An exposed phenylalanine, near the end of a helix, sits at the centre of this site on the MmcQ/YjbR family DNA-binding protein from Maritalea. The binder is a 115-residue nanobody. All structures and binding effects described here come from computation, with none measured in the laboratory.

Target sequence: MLSREEFEAYCFALPHTTHVVQWGNASVFKIGGKIFAIYSRWDTEDKDIISFKASDDSFRILPEQTGIAPAKYLARAKWVQVNEDAGWSAEDFHAYIENAYKIVFAKLPKKVKDTL

Starting nanobody: QVQLQESGGGLVQAGGSLRLSCAASGSISDTATLTWYRQAPGKQREWVATMRHSGSIRYASSVEGRFTLSRDNAKNTVYLQMNSLKPEDTAVYYCNLFQDFESYWGQGTQVTVSS

Modelled complex:
């Protein structure tokens, strides 16, 4: 599981990202004003979770793994959440966060892309 | 395509200072991000600090207030000024350049802080 600091460091390294703390204490990263990844403690078991925008295929497949579920309030937007029980490496988190960034970036209006 | 060279490591007494350099050559993007990592023997690589091309900087909590990033754009070089060094800062320090979703790594420079 990435720590909050490691999550923020990776998201900060991606081009043109912005950061805000919202919804109590969730660490929220955006590209072009659109959220792509969130670090939070929304689970009642007090576990950290990382939530991110998923591809259509990842949204269907990933929740079959232990520790991975559709993000409850973001499931219609095809978000997943991952906790420590998934046993993911830092590299696994980086790959899916990067893909989330790319999915959201690709959908940005051209005018927004041009200002970045 | 991008090459990185760290320098400036060495042996220093606790409370002392060192300045590390990361010199970059090759095709450097205007979205490139430079990060320092460190790795102590038997430990996982640890994030230290990151500078975006825009000049925005973040530090790990363990080094904030003691370490300072700066750059010389004419030389394509980023500096890590390390003050108030502690034995727990002993590690090999690596610079990483992240651009176009690829990482480029230097070979590392050893920093040893004696008590």
């Amino acid at each position: 599981m990435l720590s909050r600091e490691e999550f923020e460091a990776y998201c900060f390294a991606l081009p043109h990202t912005t950061h805000v703390v919202q919804w109590g204490n969730a660490s929220v990263f955006k590209i072009g004003g659109k959220i792509f990844a969130i670090y939070s403690r929304w689970d009642t078991e007090d576990k950290d979770i990382i939530s991110f925008k998923a591809s259509d295929d990842s949204f269907r497949i990933l929740p079959e793994q232990t520790g991975i579920a559709p993000a409850k309030y973001l499931a219609r937007a095809k978000w997943v959440q991952v906790n420590e029980d998934a046993g993911w490496s830092a590299e696994d988190f980086h790959a899916y966060i990067e893909n989330a960034y790319k999915i959201v970036f690709a959908k940005l209006p051209k005018k927004v892309k041009d200002t970045l | 395509q991008v090459q990185l060279q760290e320098s400036g490591g060495g042996l220093v007494q606790a409370g002392g200072s060192l300045r590390l350099s990361c010199a970059a050559s090759g095709s450097i993007s205007d979205t490139a991000t430079l990060t320092w990592y460190r790795q102590a023997p038997g430990k996982q690589r640890e994030w230290v600090a990151t500078m975006r091309h825009s000049g925005s900087i973040r530090y790990a909590s363990s080094v904030e207030g003691r370490f300072t990033l700066s750059r010389d754009n004419a030389k394509n070089t980023v500096y890590l000024q390390m003050n108030s060094l502690k034995p727990e800062d002993t590690a090999v320090y690596y610079c990483n350049l992240f651009q176009d979703f690829e990482s480029y790594w230097g070979q590392g420079t050893q920093v040893t802080v004696s008590s």

Numbering runs sequentially along each chain and follows no antibody scheme. The central phenylalanine is target F12, and the binder's CDR2 surrounds it with T50, R52, S56 and R58. In CDR1, T31 and T33 meet target P15 and A13, respectively. In CDR3, F98 and F101 lie against target L14, with F101 also reaching a second helix. From the framework, W47 rests on target E5 and A9, and S61 hydrogen-bonds to that same glutamate.

Each variant is built from, and compared with, the parent sequence, meaning the best design so far. Substitutions are always in the binder.

## Variant 1: CDR1 and position 52

What happens when T31S, T33A and R52Q are made together? Predicted binding is much weaker, and the variant has no reliable placement on the target.

In the parent sequence, T31 rests on target P15 and T33 hydrogen-bonds to the backbone of target A13. Binder R52 bonds to the backbones of target F12 and T17 and to the T17 side chain. Alanine lacks a hydroxyl and glutamine lacks arginine's reach, so lost hydrogen bonds are a plausible cause, though no single substitution can be blamed.

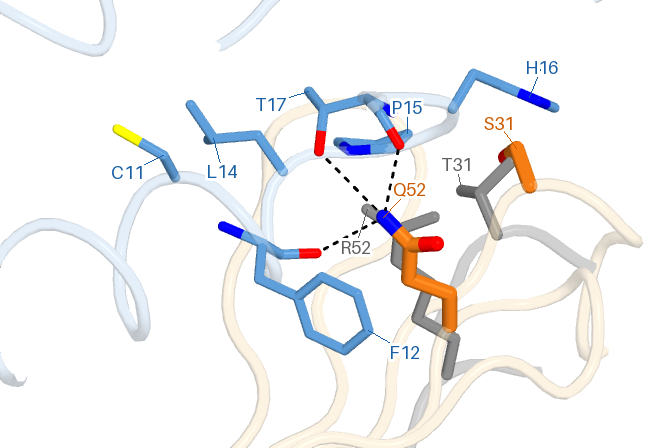
R52Q and T31S near target F12, P15 and T17, with old side chains gray, new ones orange and target residues blue. Throughout, dashed lines are the polar contacts of just the one model drawn; the description keeps to bonds found in a majority of the models.

## Variant 2: two threonines

How does the pair S56T and F101T fare? The predicted effect is strongly negative, leaving no well-defined complex.

Binder S56 normally touches target F12, while F101 lies against target L14, E98, Y101 and K102. Threonine is probably too small to cover that broad patch, but the added methyl at position 56 could also contribute.

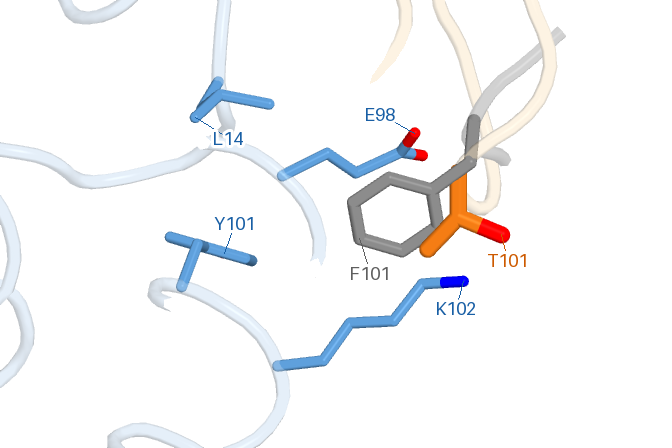
F101T beside target L14, E98, Y101 and K102.

## Variant 3: positions 33, 56 and 58

What follows from T33V, S56P and R58Q? Modelled binding weakens sharply, and the binder's position becomes uncertain.

Valine cannot make threonine's side-chain hydrogen bond to target A13, and proline constrains the CDR2 backbone beside target F12. Glutamine removes the charge with which binder R58 forms a salt bridge to target E8. Any of these could matter.

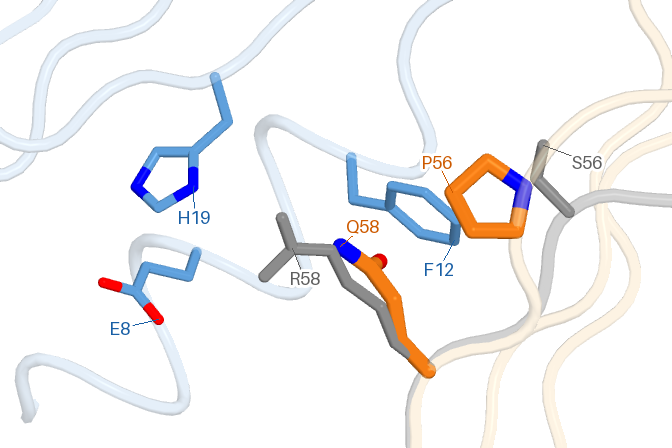
R58Q and S56P, overlaid on the parent's pose, near target E8, F12 and H19.

## Variant 4: threonine at 57

What does I57T do alone? Predicted binding is essentially unchanged, and the parent sequence stays.

Both isoleucine and threonine only graze target F12, which suggests that this side chain contributes little to the interface.

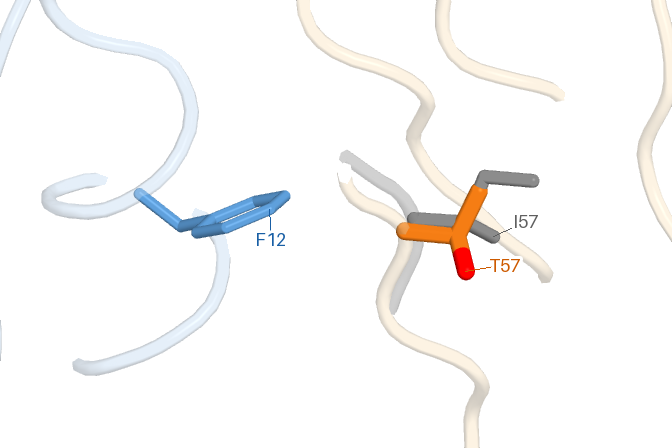
I57T next to target F12.

## Variant 5: glycine at 58

And R58G, one position along? Its predicted effect is large and negative, with no dependable binding arrangement.

Binder R58 pairs with target E8, lies against target F12 and hydrogen-bonds to target H19. Glycine has no side chain for these jobs and also loosens the backbone. Because the substitution comes alone, it shows directly that the prediction depends on this position.

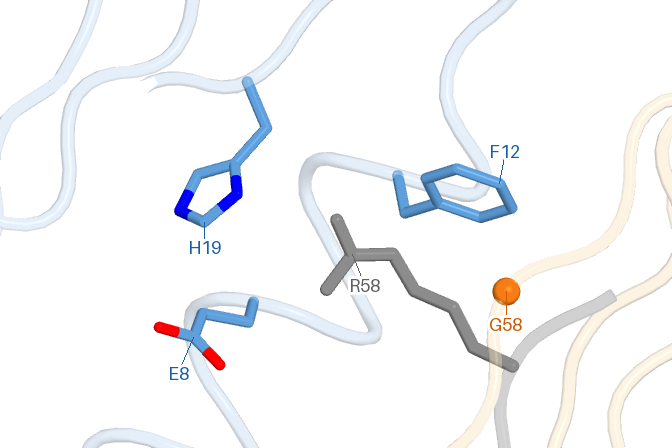
R58G with target E8, F12 and H19.

## Variant 6: lysine at 57

How does a positive charge, I57K, affect the design? The predicted effect is neutral, and lysine is not kept.

Like isoleucine, lysine merely brushes target F12. Hydrophobic, polar and charged residues behave alike here, as expected of a side chain mostly outside the interface.

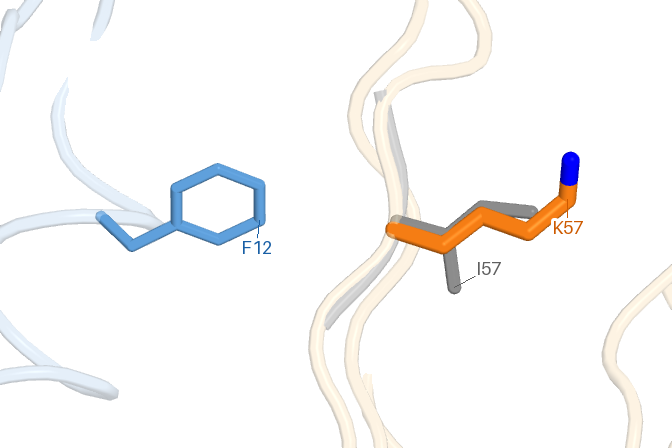
I57K next to target F12.

## Variant 7: serine at 33

What comes of removing a methyl group with T33S? Predicted binding is much stronger, and this variant becomes the parent sequence.

Serine sits against target A13 and hydrogen-bonds to its backbone, just as threonine does, so the contacts do not explain the gain. One possibility is that the smaller residue fits more easily against the helix while keeping the useful hydroxyl.

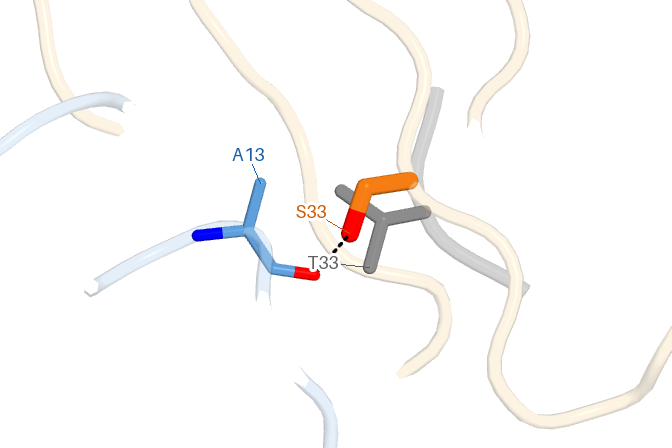
T33S beside target A13.

## Variant 8: positions 31 and 33

Where do T31N and S33L lead? They give far weaker predicted binding and are dropped.

The nanobody docks differently. Binder position 31 leaves target P15 and only skims target D92, while position 33 trades target A13 for Q65. Leucine is bulky and has no hydroxyl, which may disfavor the original fit, although its effect cannot be separated from that of T31N.

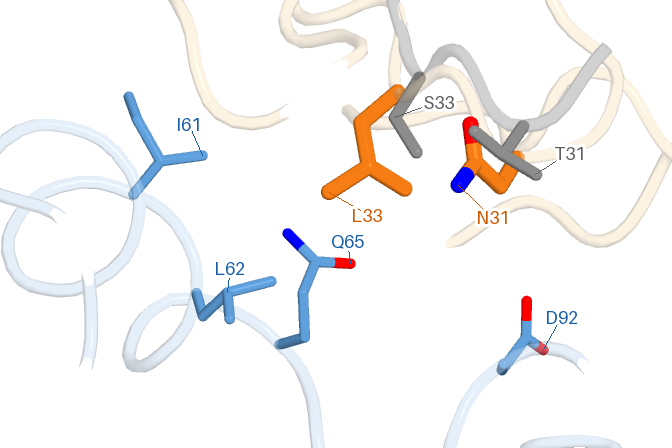
S33L and T31N near target I61, L62, Q65 and D92, with the old binder overlaid on the new pose.

## Variant 9: positions 52 and 101

What is the effect of R52L with F101S? It is strongly negative in the prediction, and no convincing complex emerges.

Leucine cannot reproduce the hydrogen bonds from binder R52 to target F12 and T17. Serine offers little of the surface that binder F101 presents to target L14 and the second helix. Either loss might be enough.

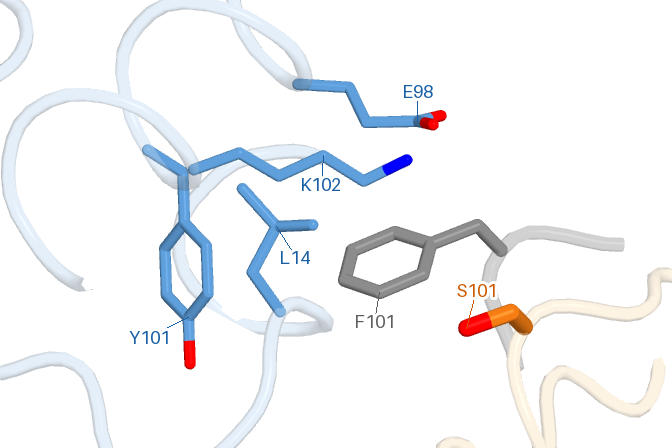
F101S, overlaid on the parent's pose, with target L14, E98, Y101 and K102.

## Variant 10: positions 58 and 101

How does R58G behave alongside F101Y? Computed binding is again far weaker, without a trustworthy placement.

R58G has a similar effect alone, so losing its contacts with target E8, F12 and H19 could account for the result. Whether the patch around target L14 accepts a tyrosine at binder position 101 remains open.

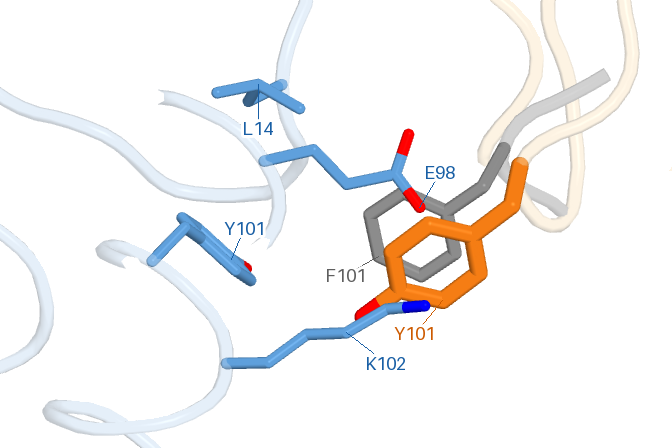
F101Y, overlaid on the parent's pose, with target L14, E98, Y101 and K102.

## Variant 11: position 57 and CDR3

What do I57T, F98L and E102Q do in combination? The predicted effect is positive, and all three enter the parent sequence.

Binder F98 touches target L14, whereas the smaller L98 settles against target A13. Binder T57 still only grazes target F12, and position 102 has no lasting contact before or after. Since I57T alone is neutral, the new packing or the removal of a negative charge seems the likelier cause, but neither is tested separately.

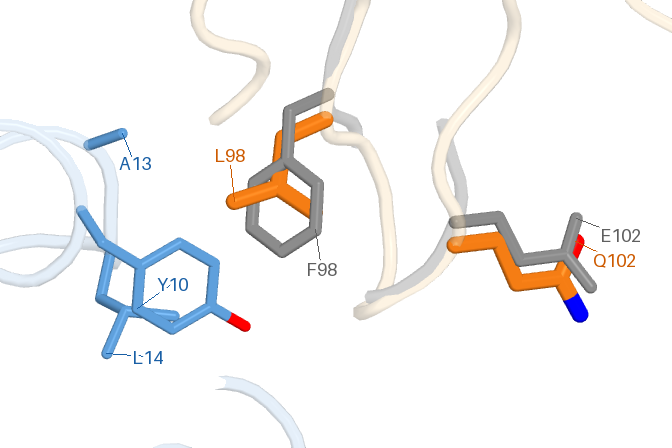
F98L and E102Q, shown with target Y10, A13 and L14.

## Variant 12: positions 33 and 59

How does the design respond to S33D and Y59W? Predicted binding is weaker, so neither is retained.

The binder shifts to another pose. Its D33 loses the hydrogen bond to target A13 and only brushes target Y96, while position 59 swaps a glancing contact with target E5 for one with T66. A charged aspartate cannot donate a hydrogen bond as serine does, which may explain the move, though the larger tryptophan could share responsibility.

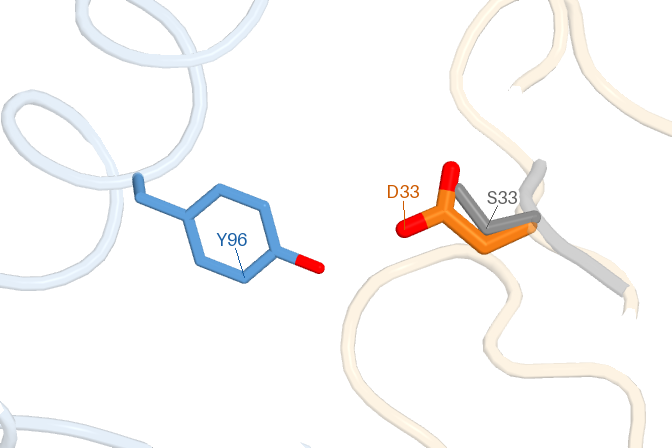
S33D near target Y96, with the old binder overlaid on the new pose.

## Variant 13: tyrosine at 98

What does L98Y bring? Modelled binding stays about level, and leucine remains.

Binder Y98 contacts target L14 in place of A13 and adds a hydrogen bond to target E98. Meanwhile, binder F101 loses its contact with target L14. The gains and losses appear to cancel, so a new hydrogen bond has to be weighed against what changes around it.

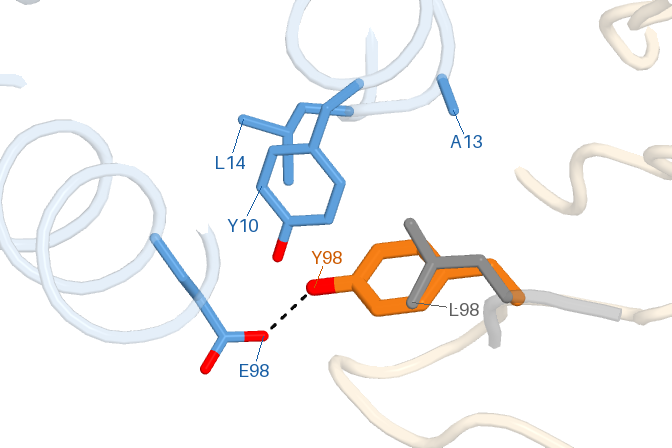
L98Y among target Y10, A13, L14 and E98.

## Variant 14: three CDR2 positions

What results from R52Y, R58D and Y59H? Predicted binding falls steeply, and the binder finds no clear position.

Both arginines that flank target F12 are gone. Tyrosine is unlikely to match the hydrogen bonds of binder R52, and aspartate would bring a negative charge toward target E8. Binder Y59 has only a marginal contact with target E5, making the arginines the likelier explanation.

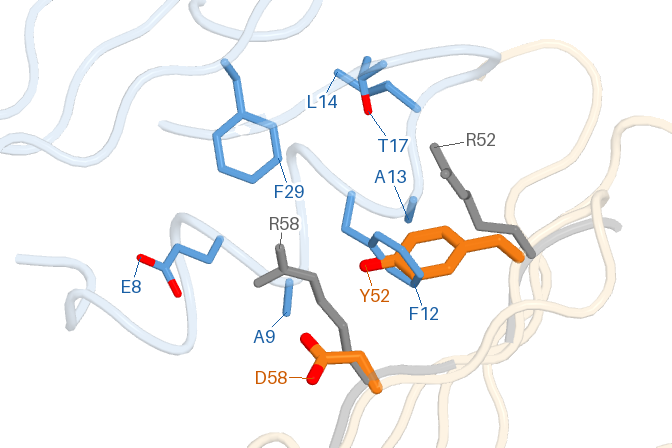
R52Y and R58D, overlaid on the parent's pose, near target E8, F12 and T17.

## Variant 15: positions 53 and 103

How do H53Y and S103N compare with the parent sequence? Predicted binding is stronger, and both are carried forward.

Neither position holds a steady contact with the target, before or after. Elsewhere, binder L98 gains packing against target Y10. An indirect adjustment of the loops is plausible, but the contacts do not show which substitution is responsible.

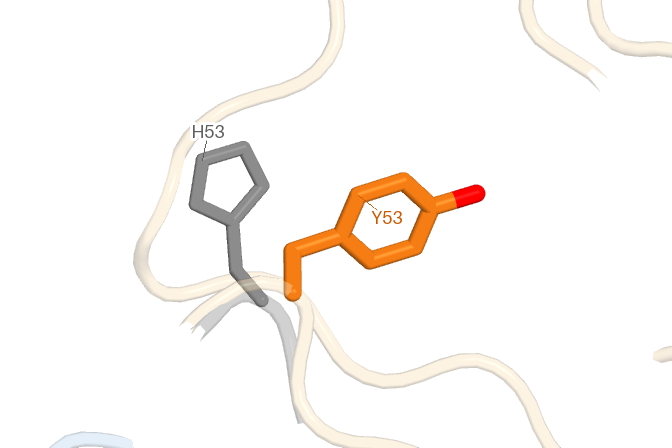
H53Y, with no target residue near enough to be drawn.

## Variant 16: positions 56 and 98

What happens when S56Q accompanies L98Y? There is no appreciable change in predicted binding, and the parent sequence stands.

Binder Q56 lies against target F12 as serine does. Binder Y98 exchanges leucine's contacts with target Y10 and A13 for packing on target L14 and a hydrogen bond to target E98. Binder F101 again loses target L14, and the trade once more appears even.

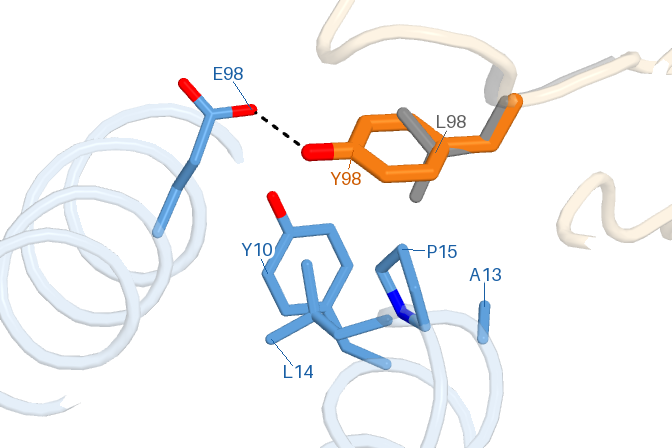
L98Y with target Y10, A13, L14, P15 and E98.

## What this target wants

The best design overall is variant 15, which carries T33S, H53Y, I57T, F98L, E102Q and S103N. Its predicted binding is much stronger than that of the starting nanobody, and its interface is modelled with confidence.

Final sequence: QVQLQESGGGLVQAGGSLRLSCAASGSISDTASLTWYRQAPGKQREWVATMRYSGSTRYASSVEGRFTLSRDNAKNTVYLQMNSLKPEDTAVYYCNLLQDFQNYWGQGTQVTVSS

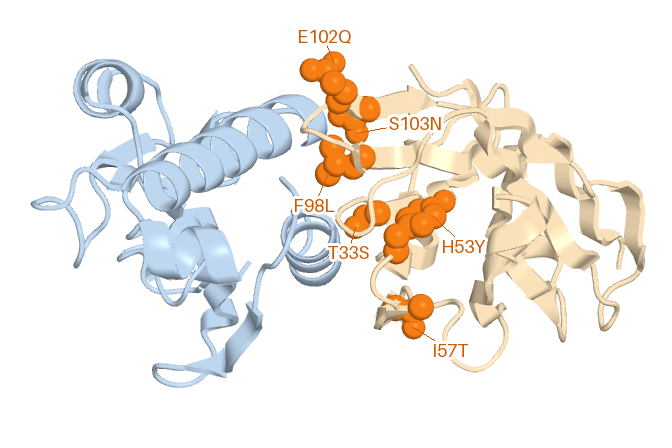
The whole final complex, with the target pale blue, the binder pale orange and side chains that differ from the start as orange spheres.

The predictions favor a binder that flanks target F12 with arginines: R52 to hydrogen-bond with target F12 and T17, and R58 to reach target E8 and H19. They also favor keeping binder F101, whose aromatic ring covers target L14 and the second helix. The evidence is direct for R58, while R52 and F101 are only ever changed along with other residues. Binder T31, W47, T50 and S61 complete the contact surface, though none is tested alone.

At binder position 33, facing target A13, the preference is for a small hydrogen-bond donor, with serine well ahead of threonine. Position 98 suits a side chain that can pack, and leucine and tyrosine do about equally well. Position 57 is permissive, and 56 appears to accept glutamine. Substitutions outside the direct contacts, such as the pair at 53 and 103, can also improve predicted binding.

The predictions argue against replacing either arginine, shrinking binder F101 to a small polar residue, or putting a bulky or acidic side chain at position 33, with the caution that most of these warnings come from combined substitutions.